An arginine on a target helix, offering both a positive charge and a long side chain to pack against, marked one edge of this binding site. Nearby lay an alanine-rich hydrophobic surface and a pair of acidic residues. The target was a DUF3572 family protein from Lichenihabitans, and the binder was a helical minibinder of 82 residues.

Target sequence: MTKRPDMRPFATRSTAGPAALRLDAEALAATILTFLAADPDRLGDFLATSGITVDSIRDAAGQPGFATGILTFLASRDDLILELAAQERWRPEDLGTALVRLEGDRGWDGA

Starting binder: SEAEREEILEELTEALEETEDNDDVSEAMIVVLIFIVSVFRRRRHPSRGLARHFRRVLARAFRNGRGGRRIRRRIERILRRA

Structure prediction before any mutation:
């Protein structure tokens, strides 16, 4: 007699969380950057893919395009999407959807 | 509140400059700080939600170092005023 619920085990609503859905590109990029920076292999892969060197990363971090580079890198790495979603207690599909929307969206101005 | 925002930006810039010259702070932390400050400098009206989010990001980024904790606390205090 538990047919009251819609079969949704909450995760669809809670895991997507207001934080993940309401983050603009730069706010999400800050979370991703910290996640990458916590592991030298993750950070190294980002730098290599983006053409950023250890000597240039500080300058790159101050530039308008840095957030987009971070989002684009994570969007290409399903393994890291799964790991970050687990760390943040987000559903992986919600994170993936946010990455696609924010990369193709005008949500960040690039000033 | 415009004057308060400009003061906050100046304090964040000063904190970043101190961090960039401090060998006790990890490269990863410096990069996160540079990014966060650059976002605040580019946005005319950063939201309280953004400041709150960045405080959470900084707490995670600075988990490991004592020098990082001092700078983290300074920047968190600045961001609370946003």
């Amino acid at each position: 007699m538990t047919k009251r619920p819609d079969m949704r085990p909450f995760a669809t609503r809670s895991t997507a969380g207001p934080a993940a859905l309401r983050l603009d590109a730069e706010a999400l990029a800050a979370t991703i950057l910290t996640f990458l920076a916590a592991d030298p292999d993750r950070l190294g892969d980002f730098l290599a893919t983006s053409g950023i060197t250890v000597d240039s990363i500080r300058d790159a971090a101050g530039q308008p395009g840095f957030a987009t580079g971070i989002l684009t890198f994570l969007a290409s790495r399903d393994d890291l999407i799964l790991e970050l979603a687990a760390q943040e207690r987000w559903r992986p599909e919600d994170l993936g959807t946010a990455l696609v929307r924010l990369e193709g969206d005008r949500g960040w101005d690039g000033a | 509140s415009e004057a308060e925002r400009e003061e906050i930006l100046e304090e964040l810039t000063e904190a970043l400059e101190e961090t960039e010259d401090n060998d006790d702070v990890s490269e990863a932390m410096i990069v996160v700080l540079i990014f966060i400050v650059s976002v605040f400098r580019r946005r005319r009206h950063p939201s309280r939600g953004l400041a709150r989010h960045f405080r959470r990001v900084l707490a995670r980024a600075f988990r490991n170092g004592r020098g990082g904790r001092r700078i983290r606390r300074r920047i968190e205090r600045i961001l609370r005023r946003a």

All structures and binding effects here were model predictions, and experiments might show something different.

Binder helix 2 ran from that arginine, Arg58, across target Leu33 toward target Asp24 and Glu26, while helix 3 lay along target Ala27, Ala30 and Thr34. Each step made replacements in the template, meaning the best binder so far.

## Step 1: A15V + I34T

Binder Ala15, in helix 1, had no lasting target contact, while Ile34 in helix 2 rested against target Arg58 and Ala61. Predicted affinity hardly moved, and the template was kept. Thr34 touched only Ala61, but binder Ser38 gained a hydrogen bond to that residue's backbone, perhaps compensating.

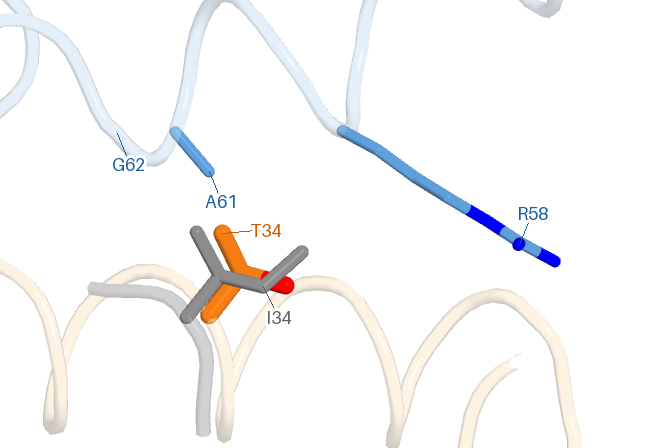
I34T beside target Arg58, Ala61 and Gly62, with the old side chain gray, the new one orange and target residues blue. Each close-up shows one of several predicted models, with close polar atoms joined by dashes; only those that persist from model to model count as bonds in the text.

## Step 2: I30L + I71V

Binder Ile30 in helix 2 leaned on target Arg58, and Ile71 in helix 4 lay outside the interface. The predicted effect was neutral, so neither replacement was retained. Leu30 still met Arg58, suggesting that either isomer could cover the arginine's aliphatic stem.

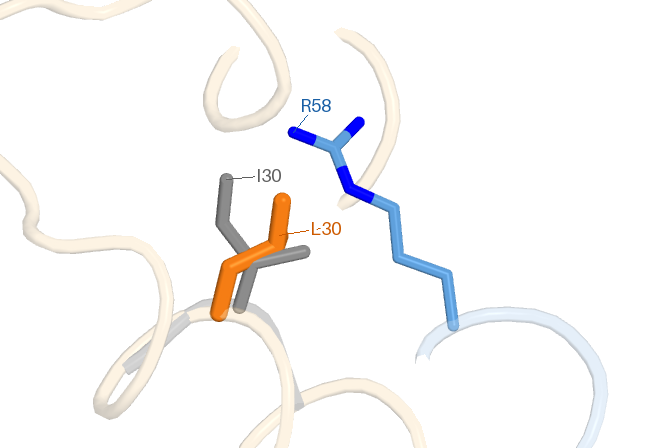
I30L next to target Arg58.

## Step 3: I30L + V57G

The replacement beside target Arg58 was now paired with one at binder Val57, which touched target Ala30 from helix 3. By the model, binding was about as likely as before, and the template stayed. Leu30 lost steady contact, and Gly57 only grazed target Thr34. Arg58 traded its salt bridge from binder Glu27 to Glu20, one of several shifts that may have balanced out.

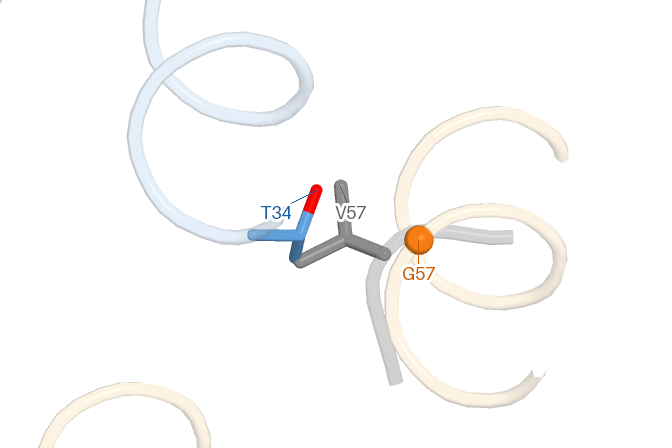
V57G near target Thr34, with the old binder laid onto the new pose.

## Step 4: E20D + V39Y

The backbone of binder Glu20 in helix 1 hydrogen-bonded to target Arg58, and Val39 in helix 2 touched target Glu26. Predicted affinity fell sharply. Asp20 formed a salt bridge with Arg58 and Tyr39 still touched Glu26, so the contacts gave no clear cause. The large ring may have fitted poorly there.

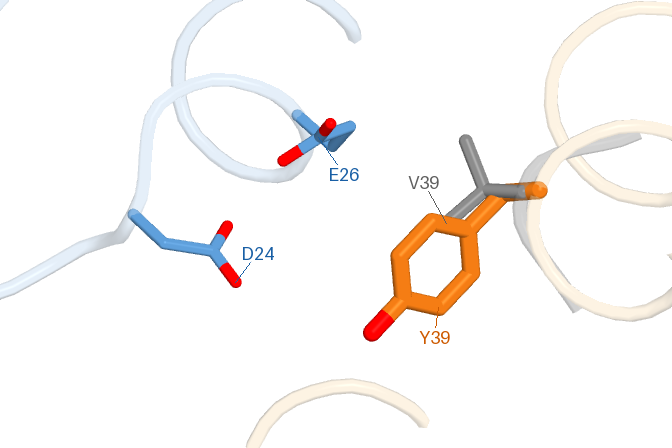
V39Y beside target Asp24 and Glu26.

## Step 5: I34V + R42H

Binder Ile34 contacted target Arg58 and Ala61; Arg42, at the end of helix 2, formed a salt bridge with target Glu26 and touched Pro64. The pair was computed to be neutral and was not adopted. Val34 kept only Ala61, and His42 gave up the bridge. A new hydrogen bond from binder Ser38 to the target Gly62 backbone possibly offset these losses.

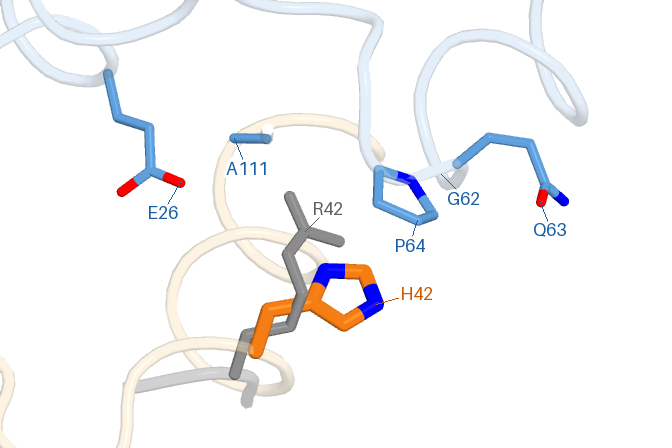
R42H with target Glu26, Gly62, Gln63 and Pro64.

## Step 6: V31Y + V39F

In helix 2, binder Val31 nestled against target Leu33 and Ile57, and Val39 against target Glu26. The predicted effect was strongly negative. Tyr31 reached target Leu43 in place of Leu33, and binder Ile30 came away from target Arg58. One or both rings probably needed more room than the valine sites offered.

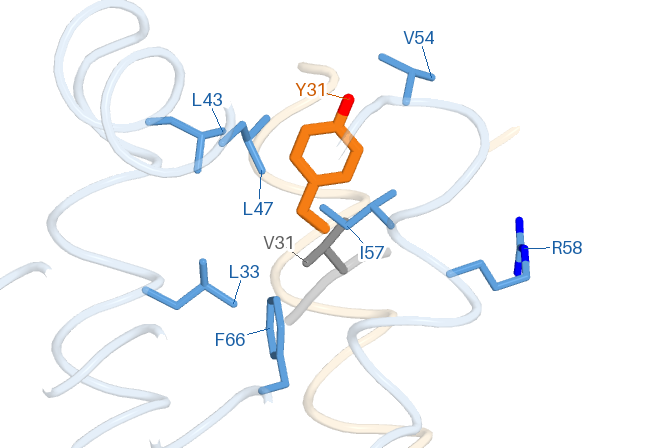
V31Y among target Leu33, Leu43, Ile57 and Arg58.

## Step 7: I36V + P46I

Neither binder Ile36 in helix 2 nor Pro46 in the following loop touched the target consistently. Predicted affinity rose, and this design became the template. The new residues also stayed off the target, so contacts did not explain the gain. A change in the binder's own packing or loop shape was one possibility.

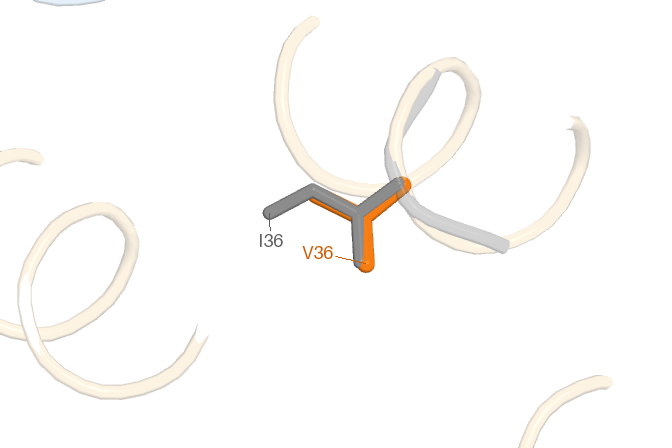
I36V, with no target residue close enough to be drawn.

## Step 8: E20D + E27D

In the new template, binder Glu20 just brushed target Arg58, while Glu27 in helix 2 lay against it and formed a salt bridge. Shortening both acids left predicted affinity about level, and the template stood. Each aspartate bridged to Arg58, suggesting that charge mattered more than length here.

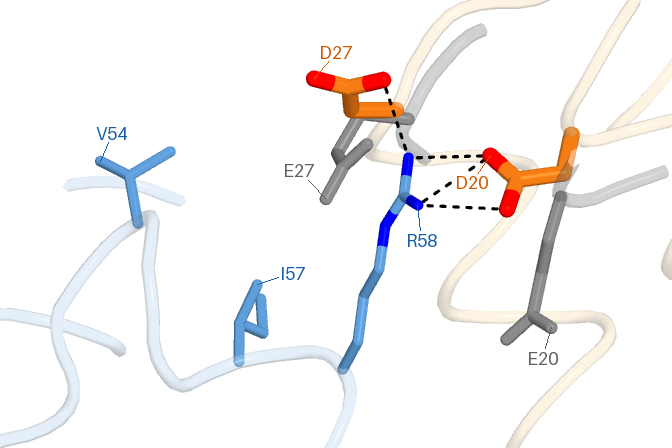
E27D and E20D near target Val54, Ile57 and Arg58.

## Step 9: E27Q + S38V

Binder Glu27 paired with target Arg58, and Ser38, further along helix 2, sat against target Gly62. This variant was less likely to bind, by the model. Gln27 scarcely reached Arg58, whereas Val38 still met Gly62. The lost salt bridge was a plausible cause, although removing the serine hydroxyl could also have mattered.

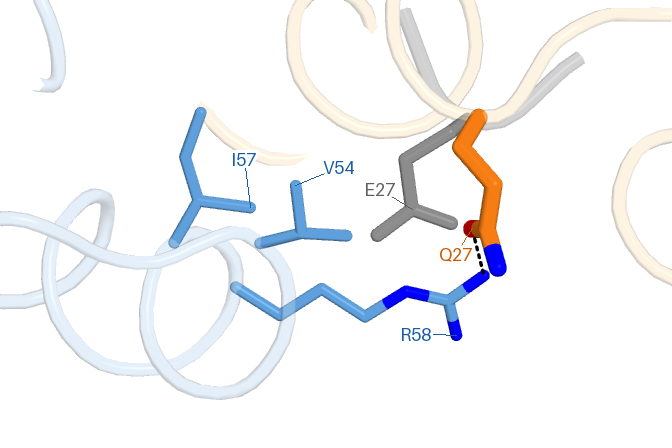
E27Q near target Val54, Ile57 and Arg58.

## Step 10: M29Q + R60K

Binder Met29 in helix 2 had no regular target partner; Arg60 in helix 3 touched target Thr34 and bridged to Glu88. The predicted effect was positive, and both replacements entered the template. Lys60 kept the same partners, Gln29 stayed off the target, and binder Arg42 gained a hydrogen bond to the target Gly62 backbone. The binder may have settled into a better fit, but neither replacement could be credited alone.

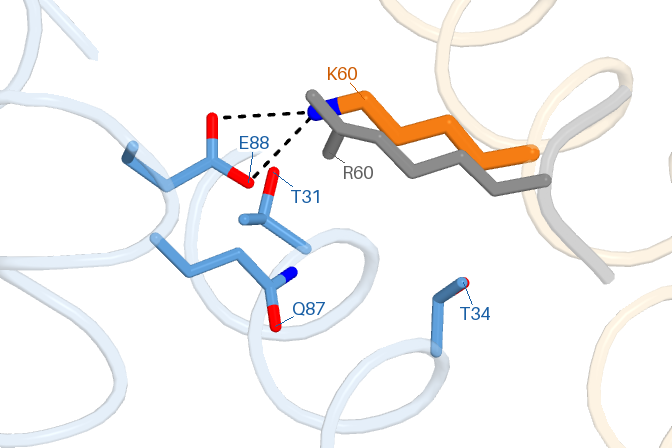
R60K with target Thr31, Thr34, Gln87 and Glu88.

## Step 11: I30L + V31I

Binder Ile30 lay on target Arg58, and its neighbor Val31 on target Leu33 and Ile57. The combination was computed to be unfavorable. Both positions kept their partners, though binder Glu27 lost its packing against Arg58. Since I30L had been tolerated in earlier pairs, the extra carbon at position 31 seemed the likelier cause.

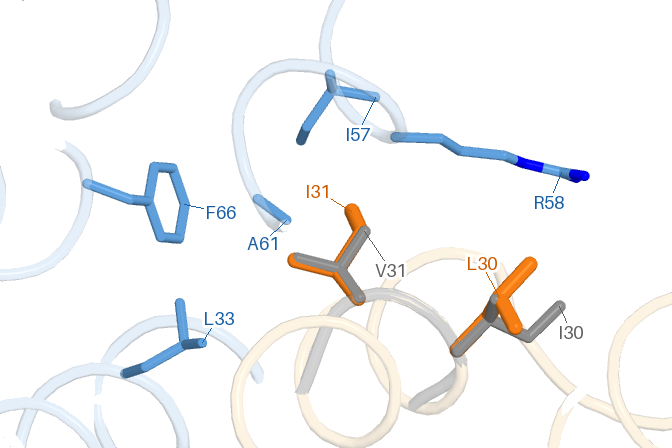
V31I and I30L against target Leu33, Ile57 and Arg58.

## Step 12: F35Y + R43M

Binder Phe35 in helix 2 was surrounded by target Glu26, Ala29, Ala30, Leu33, Phe66 and Ala67. Arg43, in the binder loop, formed salt bridges with target Asp24 and Glu26. Predicted affinity fell. Tyr35 kept the packing and added a hydrogen bond to the Glu26 backbone, but Met43 only skimmed Asp24, and binder Arg42 lost its bridge too. The missing charge pairs probably outweighed any benefit of the hydroxyl.

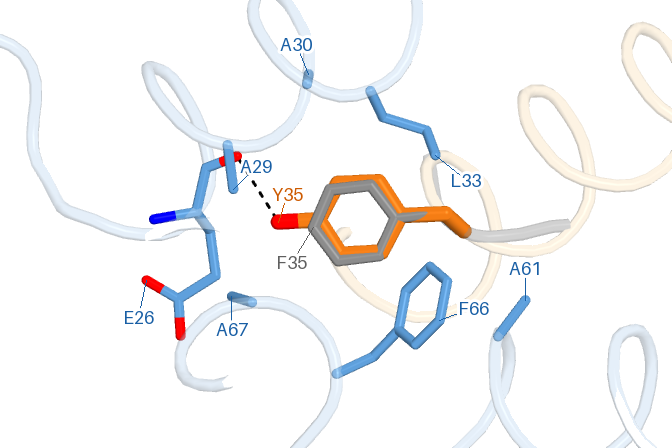
F35Y among target Glu26, Ala29, Ala30, Leu33, Phe66 and Ala67.

## Step 13: R42E + V57A

Binder Arg42 engaged target Glu26, Gly62 and Pro64, while Val57 covered target Ala30. By the model, binding became far less likely. Glu42 held no steady contact; Ala57 kept Ala30 and hydrogen-bonded through its backbone to target Thr34. Histidine at 42 and glycine at 57 had been tolerated earlier, which pointed to repulsion between the new acid and target Glu26.

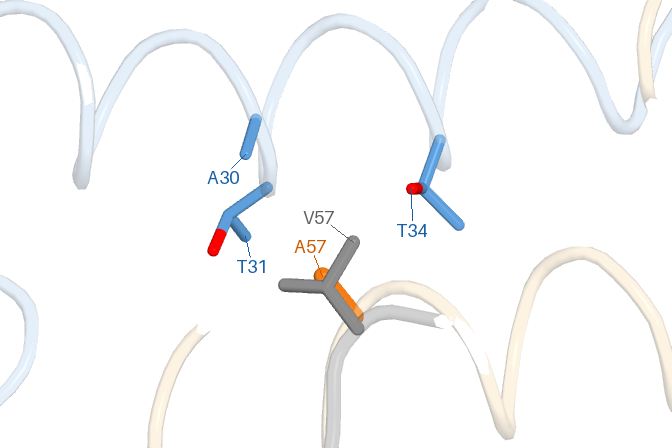
V57A beside target Ala30, Thr31 and Thr34.

## Step 14: A28V + L50E

Binder Ala28 in helix 2 touched target Ala37, and Leu50 in helix 3 touched target Ala27. The replacements had a negative predicted effect. Val28 kept its partner, but Glu50 sat close to target Asp24, and binder Val31 lost target Leu33. Like-charge repulsion was a likely contributor, possibly alongside crowding by the larger valine.

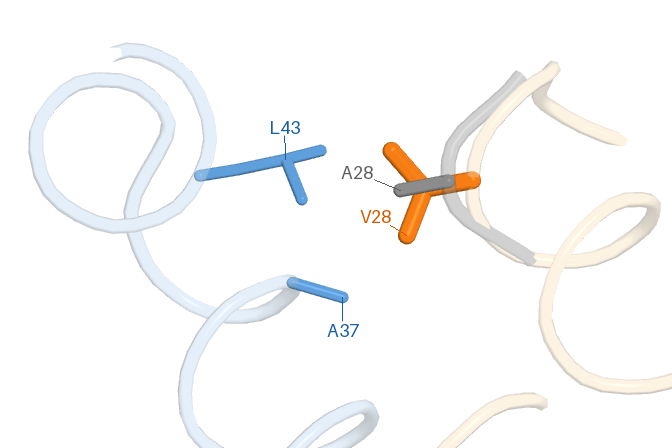
A28V near target Ala37 and Leu43.

## Step 15: E27D + I34M

Binder Glu27 and Ile34 both contacted target Arg58, with Ile34 also reaching target Ala61. A fall in predicted affinity followed. Asp27 retained the salt bridge, and Met34 touched only Arg58. The tolerated threonine and valine at position 34 had both kept Ala61, so losing that contact may have been the cost.

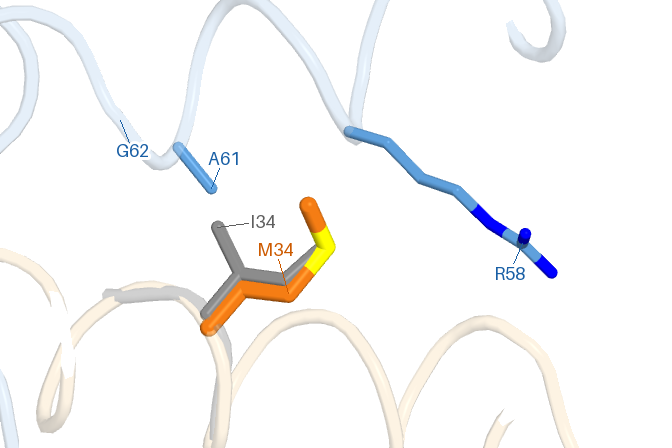
I34M beside target Arg58, Ala61 and Gly62.

## Step 16: V31I + A61V

Binder Val31 met target Leu33 and Ile57, while the binder's own Ala61, in helix 3, lightly touched target Thr34. The model rated this pair unfavorable. Ile31 kept both partners and Val61 settled against Thr34, so no lost contact explained the result. Crowding at position 31 would have been consistent with step 11.

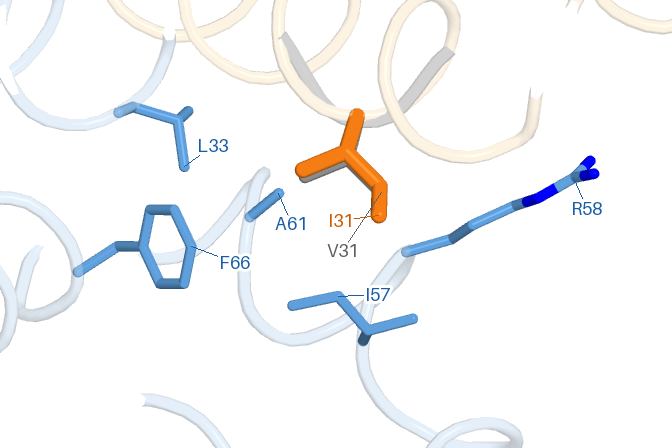
V31I with target Leu33, Ile57 and Phe66.

## Step 17: V31L + R42K

Binder Val31 again started against target Leu33 and Ile57, and Arg42 against target Glu26, Gly62 and Pro64. Predicted affinity dropped below that of the template. Leu31 added a contact with target Ala61, whereas Lys42 kept only the Glu26 salt bridge. Extra bulk at 31, loss of the arginine's other contacts, or both could have been responsible.

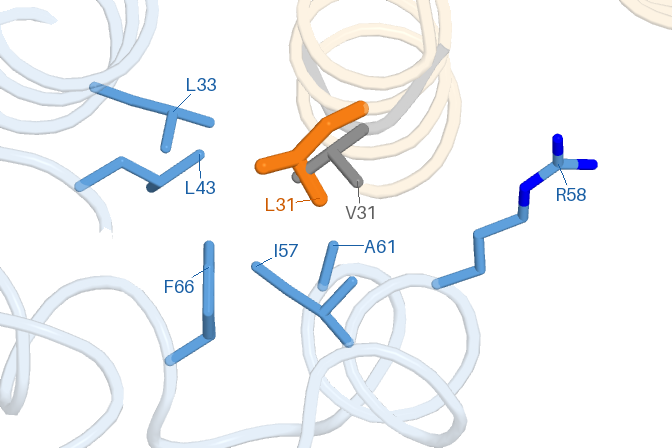
V31L among target Leu33, Ile57, Ala61 and Phe66.

## The resulting design

The best design carried I36V + P46I from step 7 and M29Q + R60K from step 10. By the model, it was far more likely to bind than the starting binder, and its interface was predicted with confidence.

Final binder: SEAEREEILEELTEALEETEDNDDVSEAQIVVLIFVVSVFRRRRHISRGLARHFRRVLAKAFRNGRGGRRIRRRIERILRRA

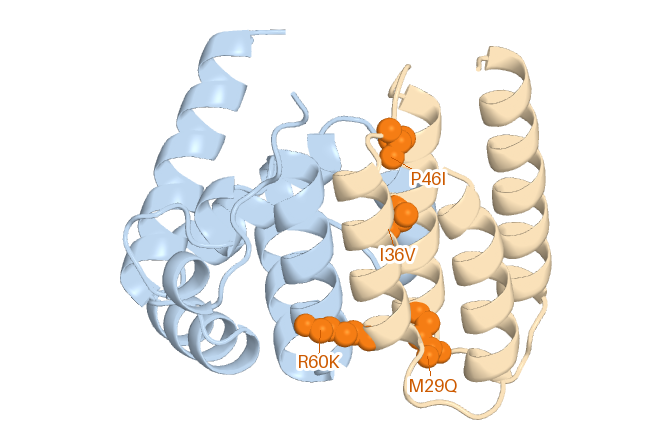
The final complex, with the target pale blue, the binder pale orange and side chains that differ from the start as orange spheres.

The predictions favored a hydrophobic center on binder helix 2, with Phe35 in the pocket around target Leu33 and Phe66, a compact valine at 31, and a beta-branched residue at 34 reaching target Ala61. Binder Leu50, His53, Phe54 and Val57 covered the surface around target Ala27 and Ala30, although position 57 appeared tolerant of a smaller residue.

Around that center, they favored complementary charges: acids at binder positions 20 and 27 for target Arg58, arginines at 42 and 43 for the target's Asp24 and Glu26 patch, and lysine at 60 for target Glu88. Positions outside the interface also deserved attention, since three of the four retained replacements lay there.

Because replacements came in pairs, the features to avoid remained inferences. The predictions disfavored designs with anything larger than valine at binder position 31, aromatic rings at 39, methionine at 34, loss of charge at 27 or 43, or acids at 42 or 50 facing the target's acidic patch.